Student: The site on the bacterial UPF0223 protein lmo1058 mixes hydrophobic side chains with glutamates and an exposed stretch of backbone. How does a nanobody cover the greasy parts while satisfying the polar ones?

The target: MEYSYPLNPDWTTEEMTIVVQFLEAIERAYEKGIDTLELKEKYRAFKQVVPAKGEEKRIGIDFEKASGYSAYKVMQLVKNATTSKIKMQP

The starting nanobody: EVQLVESGGGLVQPGRSLTLSCAASGFTISNLFVGWYRQAPGKQRELVAAIVGRYIVYADSVKGRFTISRDNAKNSIYLQMNSLRPEDTALYYCAAYDHVIKTEYWGQGTQVTVSS

Co-folded model of the target and the binder:
């Protein structure tokens, strides 16, 4: 299913790609699971594009409204993770 | 070689529609950032619409009037422009971005002029 999600049109092509790759990593955490290091790397790149906490929260809330997936919950699990894989419960 | 070729521009009256097409050759667009940009005289190039993975973005000024689509079988991108306004007058460019090799691809542009 295609998501109608309003990305920031002021981002460069690379910035949009980085943000989308992070959102796709969140999807994978819910759907099939994702490597913990890969998710951390995607988040770090995302934070270079979106350093402000307020904007990060808005993106996460908007994404959850569109997808049902919570970036916040995934990143909270990552902070405490000792496993090589992150898989969110339905 | 690698090429993006736009077509479908022209002179139209306000309120009318146009469809822009962009054919890619020498590379496959199915997994890339693809988008349409425009540049009016004396202004900076601005994003009109893009497809990034399964996500679609529109500039606020065109939302609800323009629709971007991709046909992977034809290796092509389209921009349906409805309810055209004089402020939509610009040179429209097709673009693609491959983040793996950090390479941007740009077409030469197709002119859209909206005038009564």
């Amino acid at each position: 299913m295609e998501y109608s999600y309003p990305l920031n049109p002021d981002w460069t092509t690379e910035e949009m790609t980085i943000v989308v790759q992070f959102l796709e990593a969140i999807e994978r955490a819910y759907e099939k699971g994702i490597d913990t290091l890969e998710l951390k790397e995607k988040y770090r790149a995302f934070k270079q594009v979106v350093p402000a906490k307020g904007e990060e929260k808005r993106i996460g809330i908007d994404f959850e409204k569109a997808s049902g997936y919570s970036a916040y919950k995934v990143m909270q699990l990552v902070k405490n993770a000792t496993t090589s894989k992150i898989k969110m419960q339905p | 070689e690698v090429q993006l070729v736009e077509s479908g521009g022209g002179l139209v009256q306000p309120g009318r529609s146009l469809t822009l097409s962009c054919a890619a050759s020498g590379f496959t667009i199915s997994n890339l950032f693809v988008g349409w940009y425009r540049q009016a005289p004396g202004k900076q190039r601005e994003l009109v619409a893009a497809i990034v993975g399964r996500y679609i973005v529109y500039a606020d000024s065109v939302k609800g009037r323009f629709t971007i689509s991709r046909d992977n079988a034809k290796n092509s991108i389209y921009l349906q422009m409805n309810s055209l306004r004089p402020e939509d007058t610009a040179l429209y460019y097709c673009a693609a971005y491959d983040h793996v090799i950090k390479t941007e691809y740009w077409g030469q542009g197709t002119q859209v002029t909206v005038s009564s």

Tutor: Begin with the modelled contacts, numbered sequentially along each chain rather than by an antibody scheme. In the binder's CDR2, Y55 lies among target Y5, V20, L23 and F63, while R54 pairs with target E27. F33 in CDR1 covers target T13 and M16, and CDR3 meets the polar helix residues nearby. All structures and outcomes here come from computation, not from experiment. Each trial is compared with the incumbent, the best design so far.

Student: How would you describe the impact of R54E/Y97F on binding?

Tutor: Negligible, the predictions suggest. Binder position 54 trades its salt bridge to target E27 for hydrogen bonds to the backbone of M1 and Y3. In CDR3, F97 lacks the hydroxyl to bond with target E14 but still touches T13. The new bonds may offset the losses, and the starting design stays.

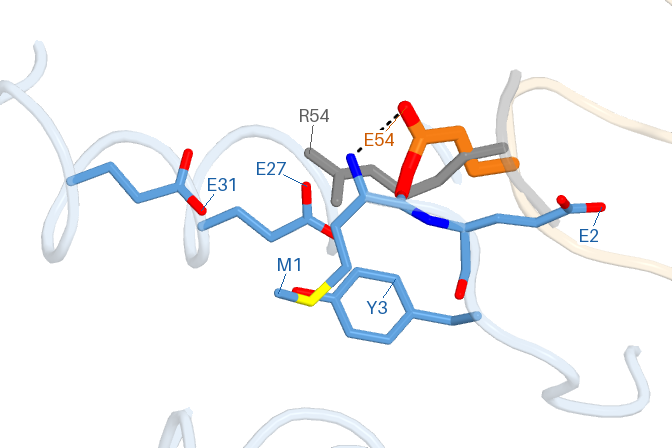
R54E near target M1, Y3 and E27, with the old side chain gray, the new one orange and target residues blue. Throughout, dashed lines are the polar contacts of just the one model drawn; the description keeps to bonds found in a majority of the models.

Student: Is binding to the target enhanced by the R54Y/V57W variant?

Tutor: No, it is predicted to be essentially unaltered. Y54 gives up the salt bridge and makes a backbone hydrogen bond with target E24. W57, also in CDR2, keeps valine's contacts with target L7 and P9 but loses M16, so the larger ring reaches nothing new.

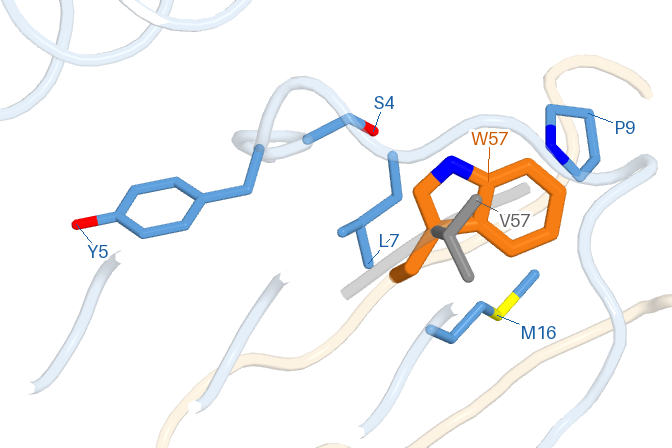
V57W beside target L7, P9 and M16.

Student: Say we engineer V57Y/Y97F into the binder. Gain, loss, or no real change?

Tutor: No real change is predicted. Y57 keeps only target L7, while F97 loses the bond to target E14 but rests against T13, E14 and T17. That hydrogen bond again looks dispensable.

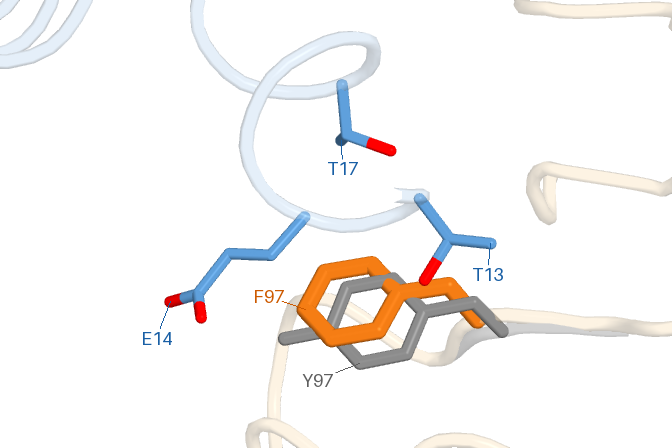
Y97F beside target T13, E14 and T17.

Student: What is the impact of F33R/Y97F?

Tutor: Strongly negative, by prediction. The variant cannot be placed reliably on the target, so its contacts are unknown. Since Y97F is tolerated in other pairings, suspicion falls on F33R, which replaces the ring over target T13 and M16 with a flexible, charged chain.

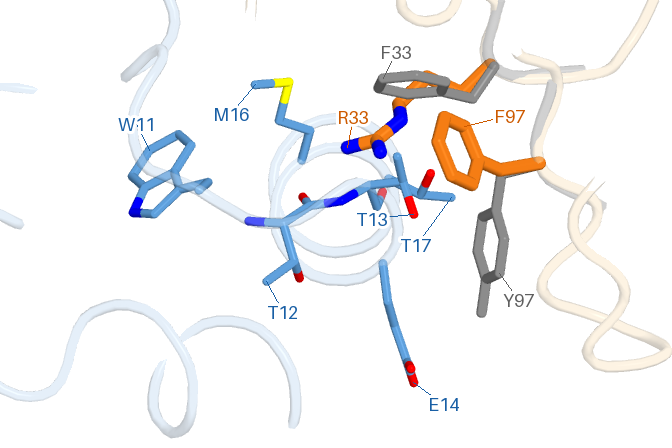
F33R/Y97F laid onto the incumbent's pose, near target T13, E14 and M16.

Student: Does F33N/E104S enhance binding?

Tutor: No, predicted binding is diminished, and no dependable arrangement emerges. Asparagine offers less nonpolar surface to target M16, and serine may be too short to keep the hydrogen bond from CDR3's E104 to target T13. Either could be responsible.

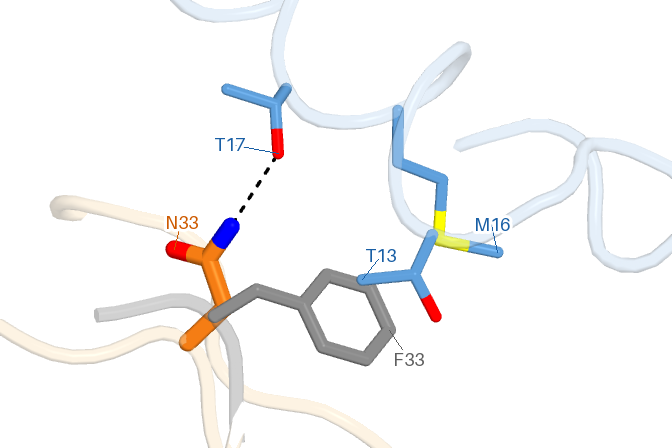
F33N beside target T13, M16 and T17.

Student: Suppose we introduce N31G/H99L. Gain, loss, or neither?

Tutor: Neither, as computed. Binder position 31 in CDR1 has no lasting contact before or after. In CDR3, L99 keeps target T17 and swaps histidine's hydrogen bond to Q21 for packing against I18, apparently an even trade.

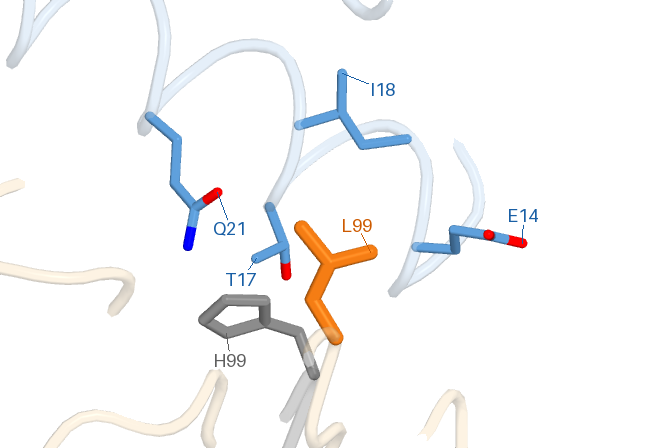
H99L among target T17, I18 and Q21.

Student: How would you describe the effect of V57A/Y58R?

Tutor: Most likely negligible, going by the prediction. Alanine still reaches target L7 and M16 but loses P9, which binder position 58 only grazes as either residue. Binder I56 gains a backbone hydrogen bond with target L7, perhaps compensating.

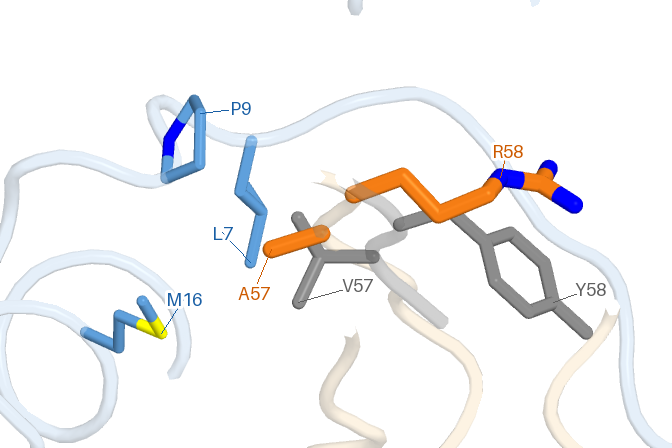
V57A/Y58R near target L7, P9 and M16.

Student: Is binding enhanced by F33L/Y55V/I56W?

Tutor: No, it is predicted to fall sharply, with no trustworthy pose. The rings that cover target M16 and the patch around V20 both give way to smaller side chains, while tryptophan adds bulk near target E2. Lost aromatic packing is plausible, but the edits cannot be separated.

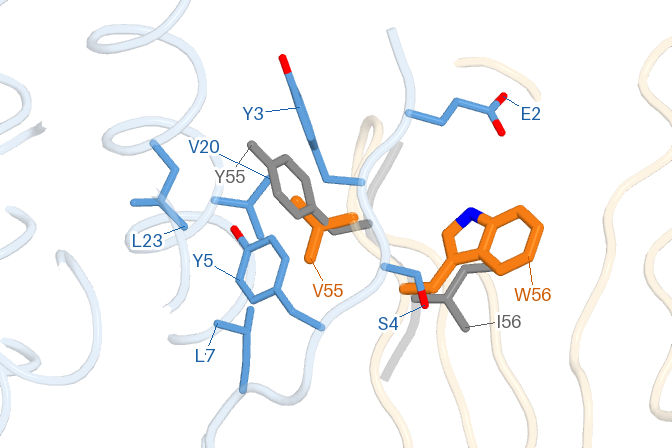
Y55V/I56W near target E2, Y5, V20 and L23.

Student: Say we build in V52W/Y55K. Gain, loss, or no real change?

Tutor: A large predicted loss, and the binder's placement becomes uncertain. CDR2's V52 sits against target M16 and V20, where tryptophan may not fit. Lysine at binder position 55 would bring a charge into a hydrophobic patch, where shedding water is costly.

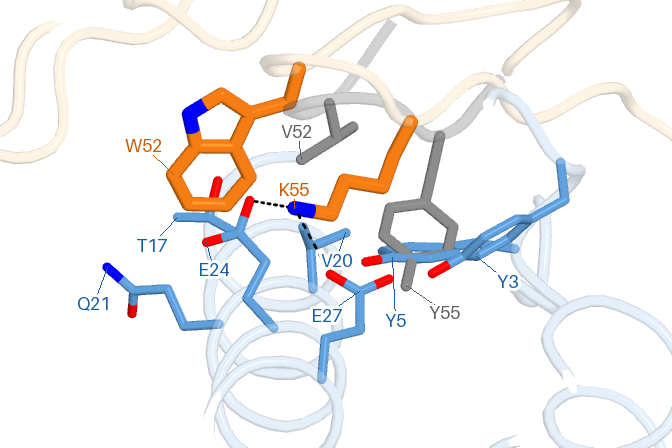
V52W/Y55K near target Y5, V20 and E24.

Student: What impact does I56L/A59S have?

Tutor: A negligible one is expected. Binder position 56 exchanges packing against target E2 for a backbone hydrogen bond with Y3, which needs no particular side chain. S59 only brushes target P9, where alanine has no steady contact. The starting design remains the incumbent.

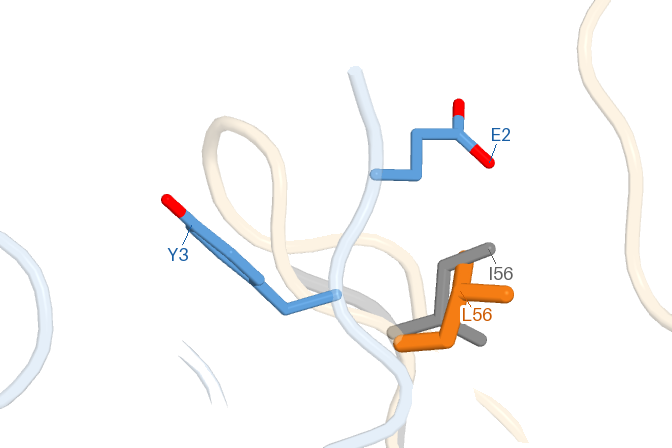
I56L beside target E2 and Y3.

Student: Does the Y55F/V57Y variant enhance binding?

Tutor: Yes, predicted binding is enhanced, and this becomes the incumbent. F55 loses the hydrogen bond to target E27, keeps Y5, V20, L23 and F63, and adds Y3. Y57 holds only target L7, while binder I56 gains a backbone bond with target Y5. V57Y brings no gain alongside Y97F, so the patch may prefer a ring without a hydroxyl, though neither edit is tested alone.

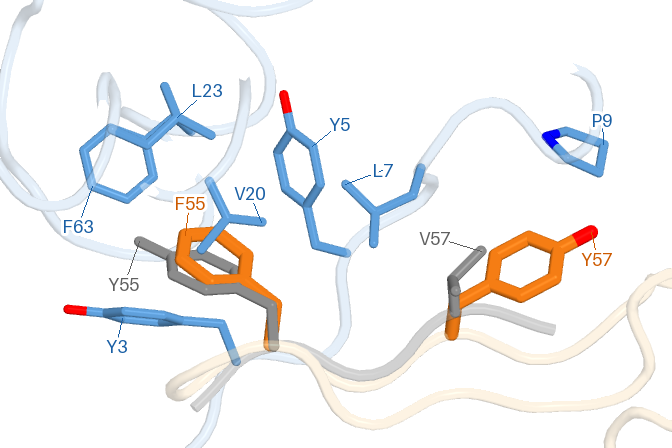
Y55F/V57Y among target Y3, Y5, L7, V20, L23 and F63.

Student: Say we add F33L/F55L. Gain, loss, or little change?

Tutor: A large loss, as modelled, without a reliable complex to inspect. Leucine keeps both positions hydrophobic, so greasiness alone seems insufficient. Target M16, the patch around V20, or both may need the broad face of a ring.

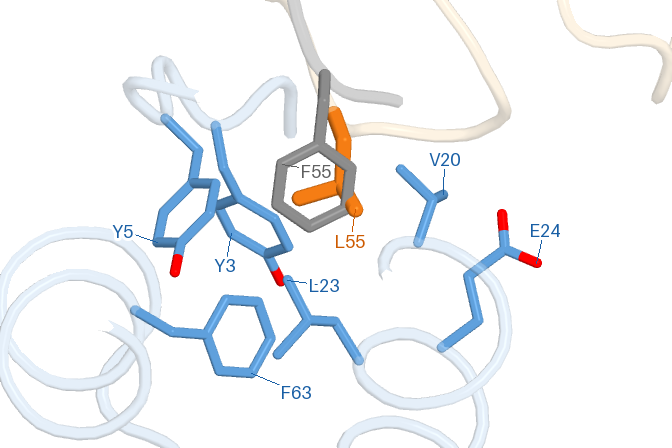
F55L among target Y3, Y5, V20, L23 and F63.

Student: How would you describe the impact of Y57I/H99Q?

Tutor: Negative, according to the prediction. I57 keeps target L7 and adds M16, while Q99 keeps the hydrogen bond to target Q21 but loses T17. Binder R54 also loses its hold on target M1 and Y3, so a looser fit at the target's N-terminus may outweigh the added packing.

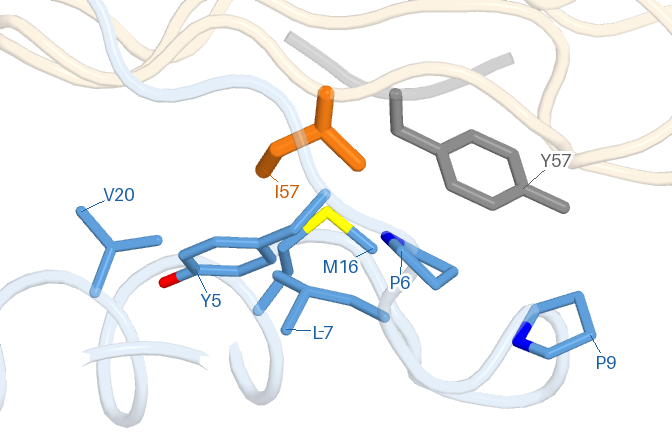
Y57I beside target L7, P9 and M16.

Student: Is binding enhanced by L32D/F33W?

Tutor: Yes, an improvement is predicted, and both edits join the incumbent. W33 covers target T13 and M16 as phenylalanine does, and binder V52 regains M16. D32 just reaches target T17 and Q21, where leucine makes no stable contact. The wider indole may cover the same surface more fully, but aspartate could contribute too.

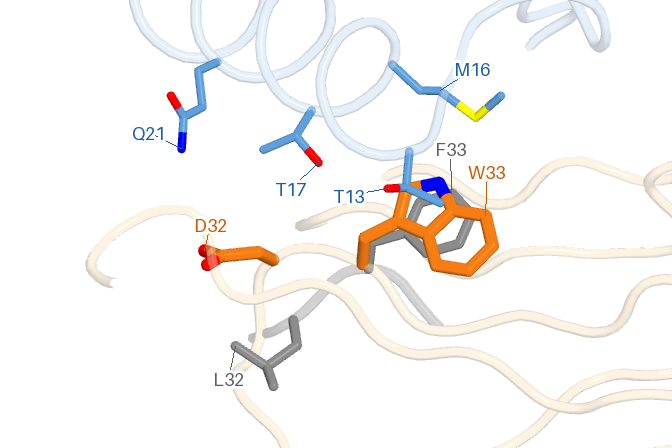
L32D/F33W near target T13, M16, T17 and Q21.

Student: Suppose we make D32E/I56L. Gain, loss, or neither?

Tutor: A predicted loss. E32 drops aspartate's faint contacts, while L56 retains the packing against target E2 and the backbone bonds to Y3 and Y5. Elsewhere, packing against target M16 by binder V52 disappears, as do hydrogen bonds to target E24 and Q21. Even conservative edits may shift their neighbours.

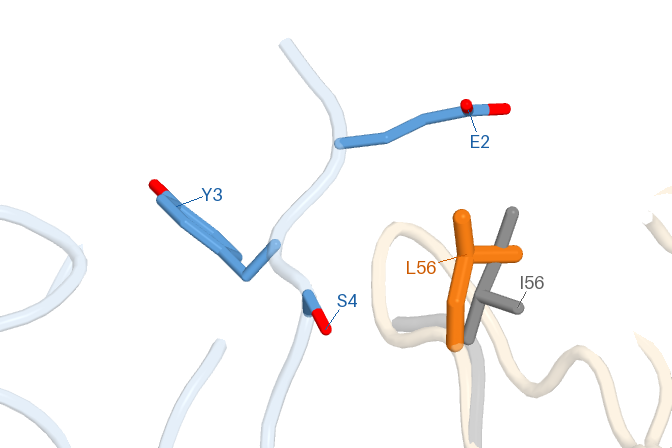
I56L beside target E2, Y3 and S4.

Student: What is the effect of W33I/Y57M?

Tutor: Strongly negative in the computation, which settles on no convincing pose. The edits remove the rings lying against target T13 and M16 and against L7 and P9. Binder position 57 accepts varied side chains in earlier trials, making the loss of W33 the likelier cause.

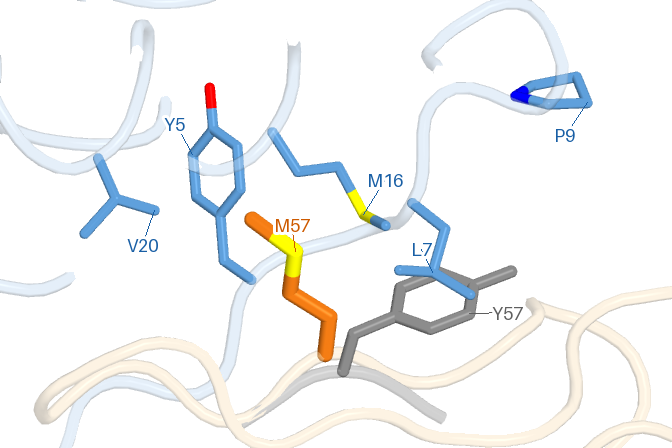
Y57M near target L7, P9 and M16.

Student: Does R54H/I56T/V100D enhance binding?

Tutor: Yes, modelled binding improves, making this the incumbent. H54 replaces the salt bridge with hydrogen bonds to target E24 and E27, and lies against Y3 and E24. T56 loses target E2 but preserves the backbone pairing. A compact polar ring may suit those glutamates, though the credit cannot be divided. Position 100 in CDR3 has no steady contact either way, so contacts do not explain any part it plays.

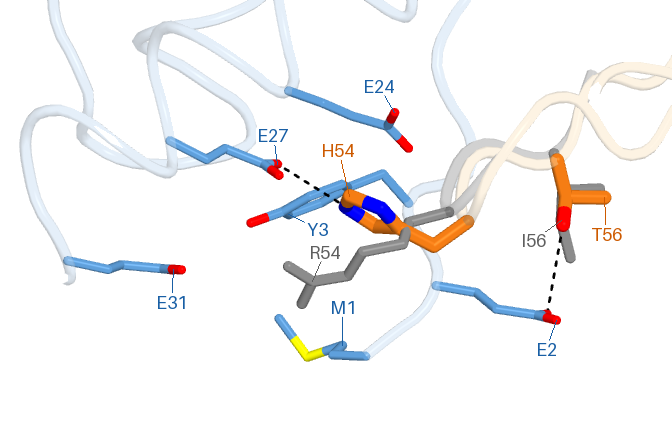
R54H/I56T near target E2, Y3, E24 and E27.

Student: Say we engineer in D32R/F55L. Gain, loss, or no real change?

Tutor: A large loss is predicted. L55 still touches target Y3, Y5, V20 and L23 but no longer reaches E24 or F63, and binder H54 loses a hydrogen bond to E24. R32 loses the light contact with target T17 and Q21. Leucine probably underfills the patch, although the charge reversal may also hurt.

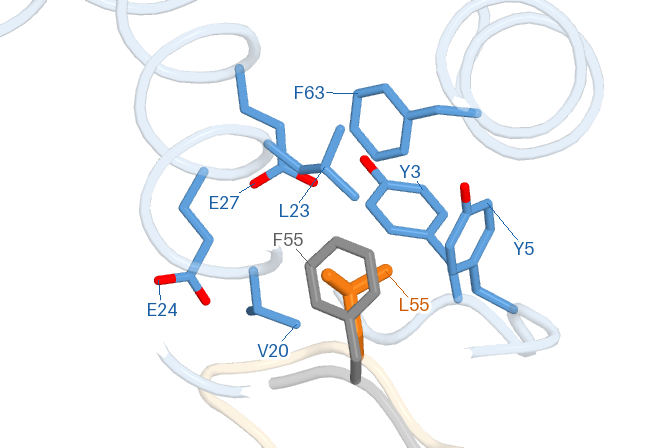
F55L among target Y3, Y5, V20, L23, E24 and F63.

Student: Which design comes out best overall?

Tutor: The one carrying L32D/F33W/R54H/Y55F/I56T/V57Y/V100D, which is predicted to bind far better than the start and has a confidently modelled interface.

Its sequence: EVQLVESGGGLVQPGRSLTLSCAASGFTISNDWVGWYRQAPGKQRELVAAIVGHFTYYADSVKGRFTISRDNAKNSIYLQMNSLRPEDTALYYCAAYDHDIKTEYWGQGTQVTVSS

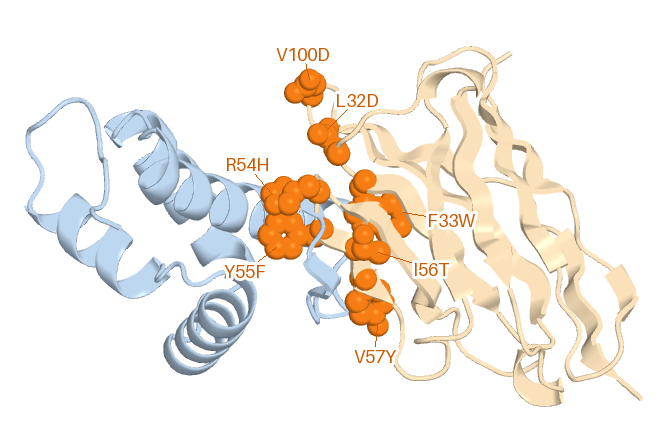
The whole final complex, with the target pale blue, the binder pale orange and side chains that differ from the start as orange spheres.

Student: So what does this target want from a binder?

Tutor: The predictions favor two aromatic anchors: tryptophan or phenylalanine at binder position 33, over target T13 and M16, and phenylalanine at 55, among target Y3, Y5, V20, L23 and F63. Around them, the best design has histidine at 54 bonding to target E24 and E27, and the backbone of 56 pairing with the target's strand. Binder L47, V52 and Y57 extend the nonpolar cover, while Y97, H99 and E104 meet the helix from target T13 to I18.

Binder positions 54, 56 and 57 allow some variety, and the starting salt bridges appear dispensable. Because the edits come in combinations, these preferences are inferences. The clearest thing to avoid is an aliphatic, small polar or charged side chain at 33 or 55, since every variant that gives up either ring is predicted to bind worse.